A lone tryptophan, the penultimate residue of the target chain, marked one end of the site studied on the flavin prenyltransferase UbiX from the Terrabacteria group. From there a largely hydrophobic surface ran across loops and an exposed strand to the face of a helix.

The target sequence was: MPESSVRPRRIVVGVSGASGAALGLECLKCLRQAGAESALVVTRGGEITIEQELGMTLDEFATHADVVYDNKNIGAAIASGTYPVDGMIVAPCSMKTLAGIASGYSDNLLLRAADVQMKEQRRLVLMVRETPFSAIHVDNMARLARVPGVMLMPPMLTFYNGPATLDDAVHHIAAKALEAVGVSCANYKRWS

The starting design, an 84-residue minibinder, was: SNVLDDIKENVSDRAAQYDKNDPKVTLIAAFAIFQEQYGDDDWDVIVMVVYEDKATGLYGADNYLFNVLIDENGDFNVKLLGKN

Co-folded model of the target and the binder:
């Protein structure tokens, strides 16, 4: 990171209704450990998966973030390109959320914040996985992958010899996402 | 085009050949989805190859990890590191 950036980096973390709420949690924990500011927005579907998968309430989950926005609040600071944000991670990214981003249909705060990243040419990481795919899912992913600064990162992409635990795999994936938005993460390892 | 675009095209073409040769699938699409740079000339790139399973008609994906080293002549030295 450049030494001239004396303020902490600010990363928006979106959590949508797909399997893998632990990835969102780990991103928040890694951001805090790295001294970056996290701005959290969670969809209703994301709240459900947080409860079901992690046994946490949204309020408990949100303690890991520095700022929490209501997904209905389209007028929040992160909805404006003039509010300084250094990148965004959507962990996990549902196919509904992917479609909203790909179409520019900014119906809620999470979708608006993602649209702002693309418009401002910042980094946007989308942790997507859905198999089988529809042809529409493929078109949406291919279109977004061509946008400068947008990266798709299917969860559980582990190419190195097996992580010791599921927690190690989750950390590795979160660390990759942080590095992709310019935040150095402790224990980061390249794939190879 | 810039160097990254050339890298993406190269590795996408390579990844597509792996699934193109599988008689159980029809190739639908291949595109780079994630990249990391390590210095000026060392890249790791992930390509998603989307296929249709001929038996089920459903779409699936193979993800291929490549390392690309750019030598002093500007040539790509590409190594397949893994498939997921």
């Amino acid at each position: 990171m450049p030494e001239s950036s004396v303020r902490p980096r600010r990363i928006v973390v979106g959590v949508s209704g797909a399997s893998g709420a632990a990835l969102g949690l780990e991103c928040l924990k890694c951001l805090r450990q790295a001294g970056a500011e996290s701005a959290l927005v969670v969809t209703r579907g994301g709240e459900i998966t947080i409860e079901q998968e992690l046994g946490m309430t949204l309020d408990e989950f949100a303690t890991h973030a520095d700022v929490v926005y209501d997904n209905k609040n389209i007028g929040a600071a992160i909805a404006s390109g003039t509010y300084p944000v250094d990148g965004m991670i959507v962990a996990p990214c549902s196919m509904k959320t992917l479609a909203g981003i790909a179409s520019g249909y900014s119906d809620n705060l999470l979708l608006r914040a993602a649209d702002v990243q693309m418009k401002e040419q910042r980094r946007l990481v989308l942790m997507v996985r859905e198999t089988p795919f529809s042809a529409i899912h493929v078109d949406n992913m291919a279109r977004l992958a061509r946008v400068p600064g947008v990266m798709l990162m299917p969860p559980m992409l582990t190419f190195y010899n097996g992580p010791a635990t599921l927690d190690d795999a989750v950390h590795h994936i979160a660390a990759k996402a942080l590095e992709a938005v310019g935040v150095s993460c402790a224990n980061y390892k390249r794939w190879s | 085009s810039n160097v990254l675009d050339d890298i993406k095209e190269n590795v996408s073409d390579r990844a597509a050949q792996y699934d193109k040769n599988d008689p159980k699938v029809t190739l639908i699409a291949a595109f780079a989805i994630f990249q990391e740079q390590y210095g000026d000339d060392d890249w790791d790139v992930i390509v998603m190859v989307v296929y249709e399973d001929k038996a089920t008609g459903l779409y699936g994906a193979d993800n291929y990890l490549f390392n690309v080293l750019i030598d002093e002549n500007g040539d790509f030295n590409v190594k397949l590191l893994g498939k997921n």

The binder presented four strands to this surface, pairing its backbone with target Leu152 and Phe133 and placing acidic side chains against target Lys176 and Arg190. All structures and binding effects were computed rather than measured, and may be mistaken. Each trial was made from the best design so far, termed the baseline, and compared with it.

Relative to the starting design, Val50Lys was predicted to bind far worse. Binder Val50 had rested against Val138 on the target helix, whereas the lysine variant could not be placed reliably on the target. A long, charged side chain was probably ill suited to this nonpolar contact, and valine was retained.

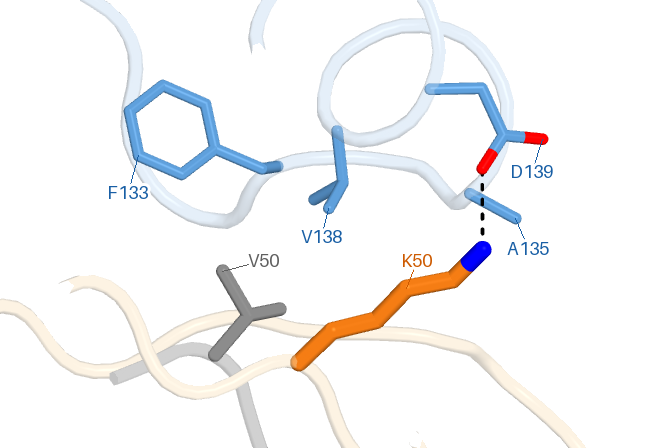
Val50Lys beside target Phe133, Ala135, Val138 and Asp139, with the old side chain in gray, the new one in orange and target residues in blue. Throughout, dashed lines are the polar contacts of just the one model drawn; the description keeps to bonds found in a majority of the models.

When the binder carried Asn84Thr, its predicted affinity fell sharply. The asparagine had lain against target Leu157 and Phe159 and hydrogen-bonded to the backbone of target Thr158. No dependable binding arrangement emerged with threonine, whose shorter, branched side chain may have been unable to reach that backbone. The substitution was discarded.

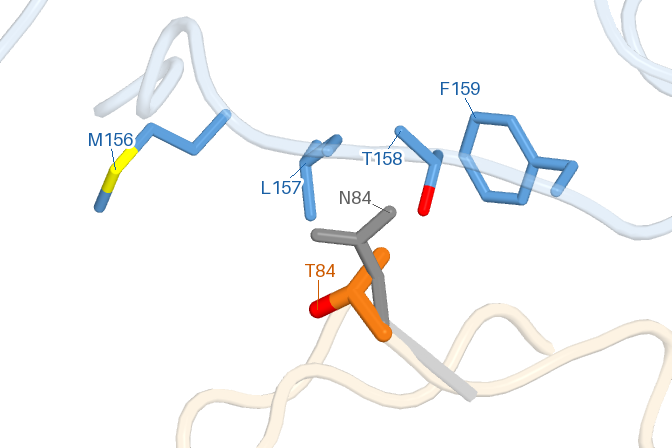
Asn84Thr beside the target loop from Met156 to Phe159.

With Phe31Leu, Leu65His and Asn84Ile together, the modelled hold on the target loosened greatly, and the baseline stood. Binder Phe31 had covered target Met141, Ala142 and Ala145, while binder Leu65 had met target Phe159 and Trp191. The variant, whose placement was uncertain, had a smaller side chain at the first patch, a more polar one at the second, and no amide at position 84. Any of these could have contributed.

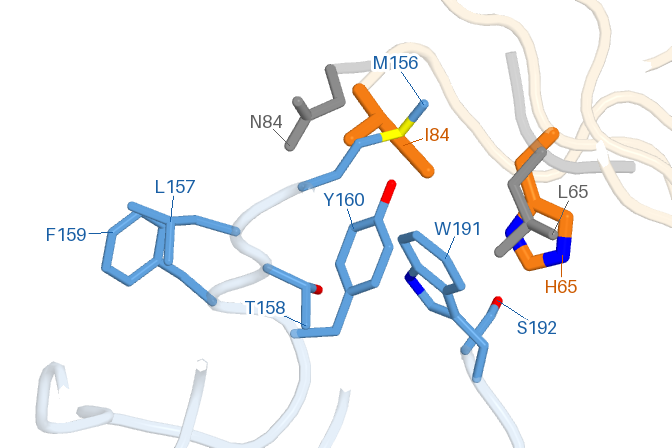
Asn84Ile and Leu65His with target Leu157, Thr158, Phe159 and Trp191.

Were Ala32Met adopted, the target was expected to be held much more weakly, so alanine stayed. Binder Ala32 had only grazed target Ala145, and methionine found no lasting contact. Nearby, binder Ile33 lost its backbone hydrogen bond to target Leu152, binder Phe34 left target Ala180, and binder Glu36 approached the like-charged target Glu179. The added bulk may have disturbed the seating of the first strand, a cost that new hydrogen bonds from binder Asp44 to target Ser192 apparently did not offset.

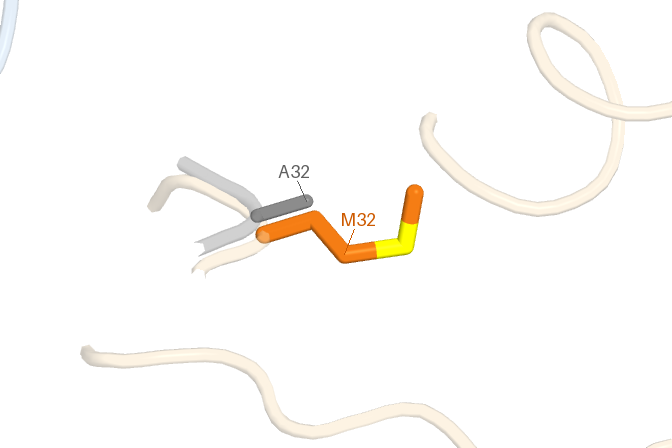
Ala32Met, with no target residue near enough to be drawn.

Against the baseline, Lys83Glu was predicted to bind better, and it was carried forward. Both side chains merely brushed target Phe159. Elsewhere, binder Asp44 gained a hydrogen bond to target Ser192, and binder Ala61 lost contact with target Phe133. These small changes did not clearly explain the gain, although a more negative binder might suit a site bearing lysine and arginine.

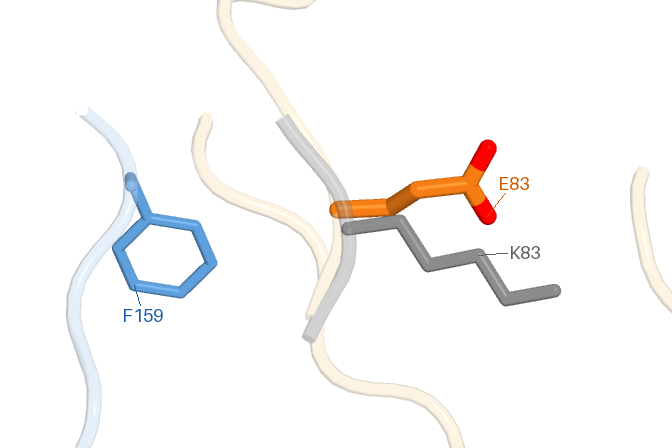
Lys83Glu next to target Phe159.

In a binder carrying Phe34Ile, computed affinity dropped steeply. The phenylalanine ring had spanned target Met151, Met153, Ala180 and Trp191, of which isoleucine reached only Met151, and that faintly. The binder shifted, losing the backbone bond between its Ile33 and target Leu152. The ring therefore seemed to anchor the first strand, and it was kept.

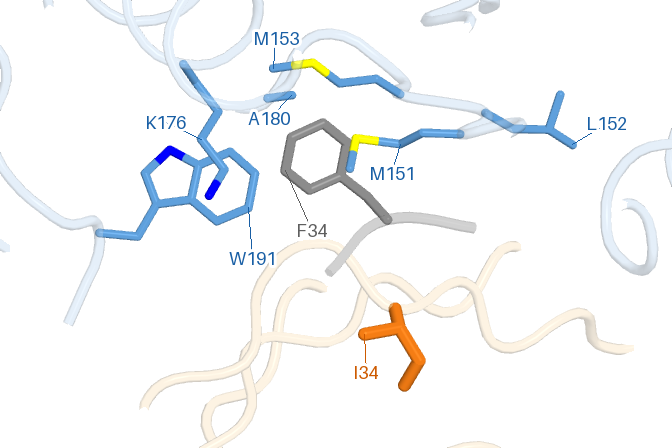
Phe34Ile among target Met151, Met153, Lys176, Ala180 and Trp191.

With Lys20Val, Ile33Val and Asn84Gln, the predicted hold slackened greatly, and none was retained. Binder position 20, in a helix, made no persistent target contact in either form, and Val33 preserved the contacts of isoleucine. Gln84 bonded to the backbone of target Leu157 instead of Thr158 and left target Phe159, while binder Ile46 and Met48 lost their packing on target Phe159 and Phe133, respectively. Poorer coverage of these rings may have outweighed contacts gained elsewhere, but no single substitution could be blamed.

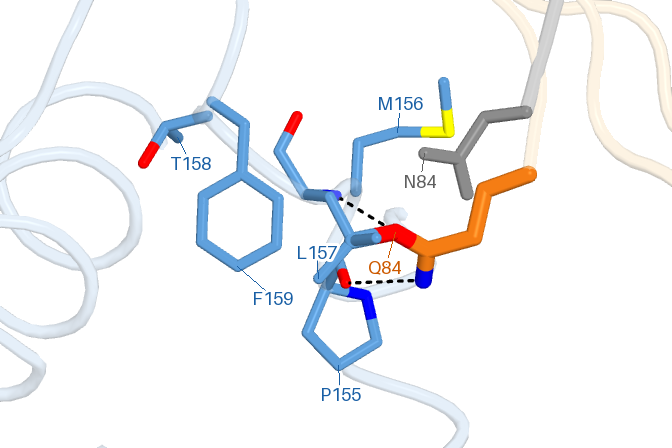
Asn84Gln alongside target residues Pro155 to Phe159.

Had Ile33Trp, Met48Gln and Glu83Phe been adopted, the target would have been held far more weakly, according to the prediction. Binder Ile33 had fitted against target Leu152 and Pro154, and binder Met48 against target Phe133 and Met141. The variant had no well-defined docking position. Crowding by tryptophan, a polar amide in a hydrophobic patch and removal of the favorable glutamate were all plausible causes.

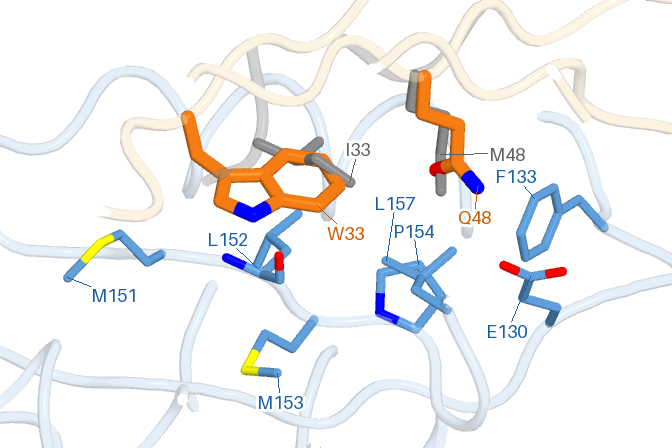
Ile33Trp and Met48Gln, superimposed on the baseline pose, near target Phe133, Leu152 and Pro154.

Compared with the baseline, a variant with Gly60Glu, Gly82Ala and Asn84Gln was predicted to bind about equally well, and it was not taken forward. Binder Glu60 made no stable target contact, Ala82 settled against target Phe159, and Gln84 kept the hydrogen bond to the backbone of target Thr158. Glutamine thus appeared able to stand in for asparagine where that bond survived.

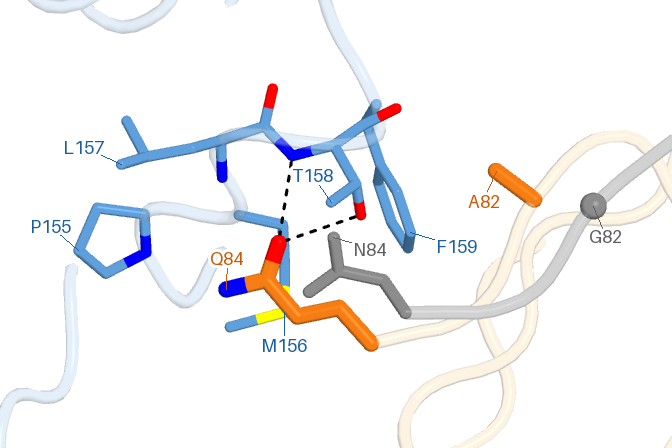
Asn84Gln and Gly82Ala by target Leu157, Thr158 and Phe159.

When the binder carried Tyr59Trp, Gly60Leu and Asn63Tyr, its predicted affinity rose, and this variant became the baseline. Binder Trp59 covered target Phe133, Ser134, Ala135 and Val138, as tyrosine had, and restored a backbone hydrogen bond to Phe133 seen in the starting design. Binder Leu60 met target Pro132, and binder Tyr63 reached target Pro154 as well as Leu157. Binder Leu58 and Ala61 also regained contact with target Pro132 and Phe133, respectively. Broader nonpolar packing along the third strand probably accounted for the joint gain.

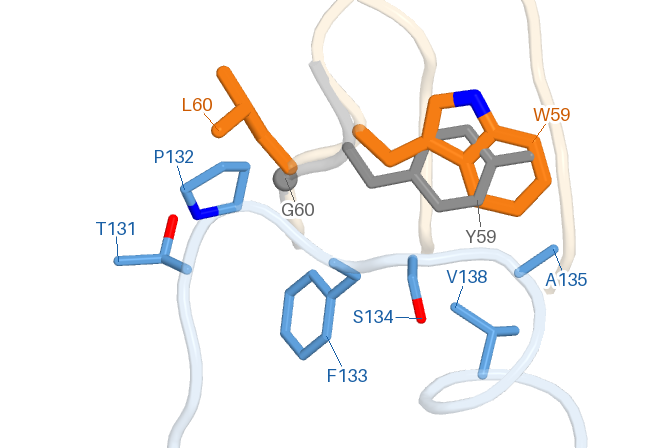
Tyr59Trp and Gly60Leu against target Pro132, Phe133, Ala135 and Val138.

With Leu60Glu, the modelled hold was essentially unchanged, and leucine remained. Glutamate gave up the packing on target Pro132 and only skimmed target Thr131 and Phe133. That packing seemed dispensable, suggesting that the preceding gain owed more to binder Trp59, Tyr63 or both.

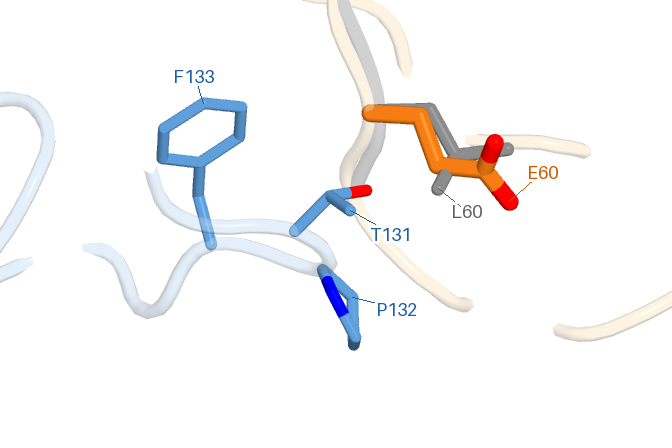
Leu60Glu near target Thr131, Pro132 and Phe133.

Were Ile33Val, Ile46Val and Asn84Gln adopted, the target was expected to be held about as tightly, so the baseline was left alone. Both valines preserved the contacts of the isoleucines, and Gln84 bonded to the backbone of target Met156, Thr158 and Phe159. Tolerance of Ile33Val and Asn84Gln here cast suspicion on Lys20Val in the earlier combination, although the surrounding sequence also differed.

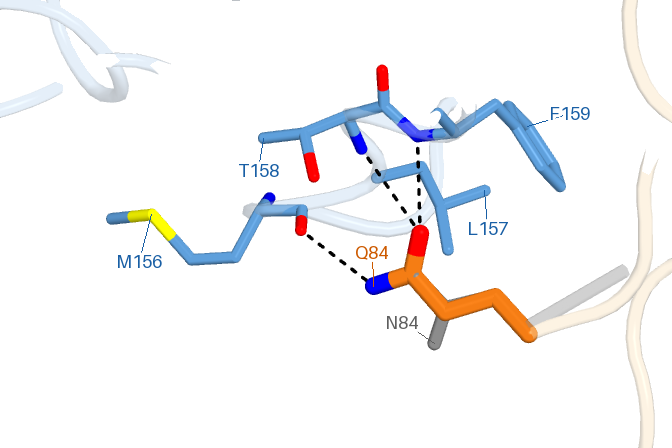
Asn84Gln with target Met156, Leu157, Thr158 and Phe159.

Set against the baseline, Leu81Arg was computed to bind about equally well and was not kept. Either side chain lay against Ser192, the target's terminal residue. At this edge of the interface, the arginine's charge could presumably remain in water.

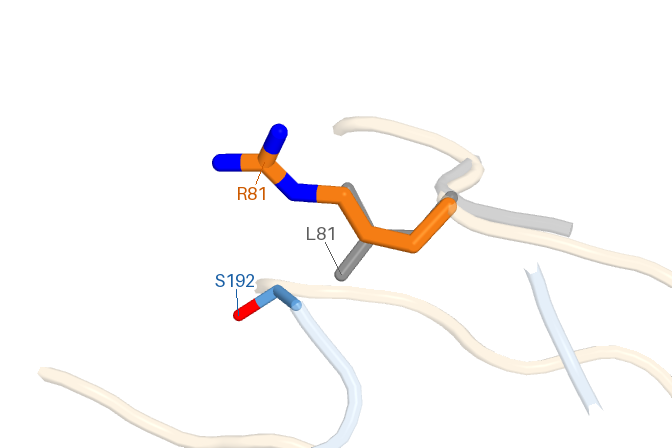
Leu81Arg beside target Ser192.

For a binder bearing Phe31Gly, Val50Ala and Trp59Lys, predicted affinity fell by a wide margin, and the set was rejected. All three original side chains had contacted the target helix running from Ala135 to Ala145, and without them no convincing complex was obtained. Stripping so much nonpolar surface from one region was the likely cause, though the individual effects could not be separated.

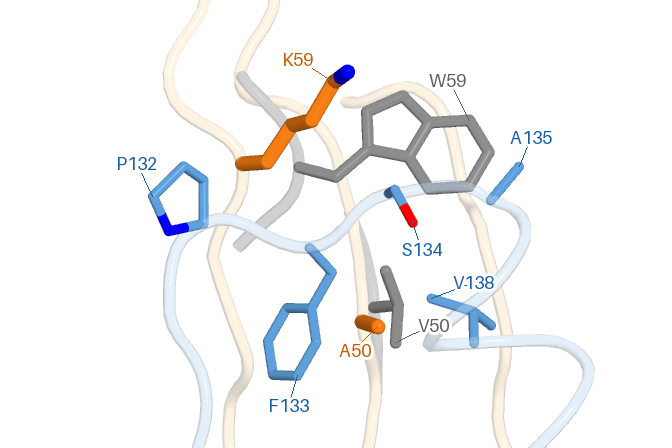
Trp59Lys and Val50Ala, superimposed on the baseline pose, with target Phe133, Ala135 and Val138.

With Ala61Val, the predicted hold on the target loosened, and alanine was retained. Binder Ala61 had sat against target Phe133, whereas valine contacted target Thr131 instead. The space beside the ring may have admitted a methyl group but not a branched side chain.

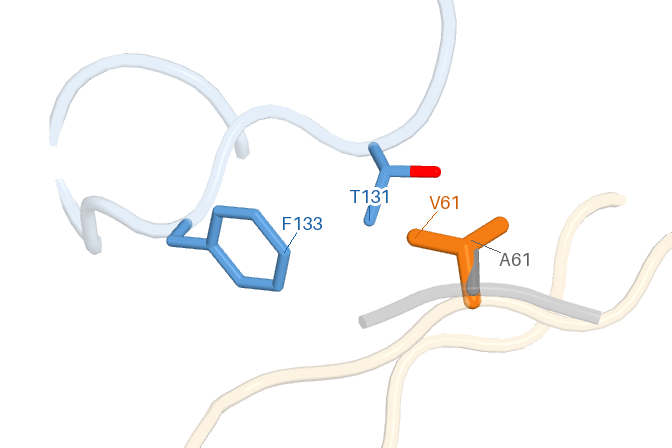
Ala61Val with target Thr131 and Phe133.

The best design overall combined Lys83Glu, Tyr59Trp, Gly60Leu and Asn63Tyr. It was predicted to bind far better than the starting design, through a confidently modelled interface.

Its sequence was: SNVLDDIKENVSDRAAQYDKNDPKVTLIAAFAIFQEQYGDDDWDVIVMVVYEDKATGLWLADYYLFNVLIDENGDFNVKLLGEN

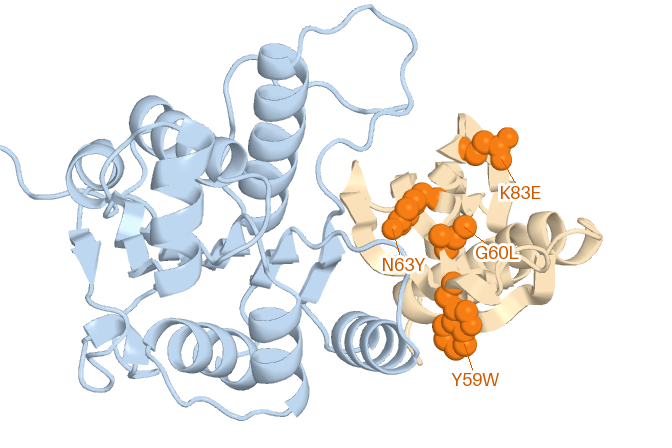
The whole final complex, with the target in pale blue, the binder in pale orange and side chains that differ from the start as orange spheres.

Taken together, the predictions favored a hydrophobic sheet held in register by backbone hydrogen bonds from binder positions 33 and 59 to target Leu152 and Phe133. Single substitutions in the binder supported an aromatic ring at 34, a compact nonpolar side chain at 50, small residues at 32 and 61, glutamate over lysine at 83, and an amide at 84 able to reach the backbone of target Thr158. Combined substitutions pointed, less directly, to large aromatics at 31, 59 and 63 and to nonpolar residues at 48 and 65, with either isoleucine or valine acceptable at 33 and 46. Binder Glu36, Asp42 and Asp44 formed salt bridges with target Lys176 or Arg190 but were never varied. Charge was tolerated at peripheral binder positions 60 and 81. The predictions disfavored charge against the target helix at position 50, extra bulk at the small positions, and changes that unseated the first strand from target Leu152.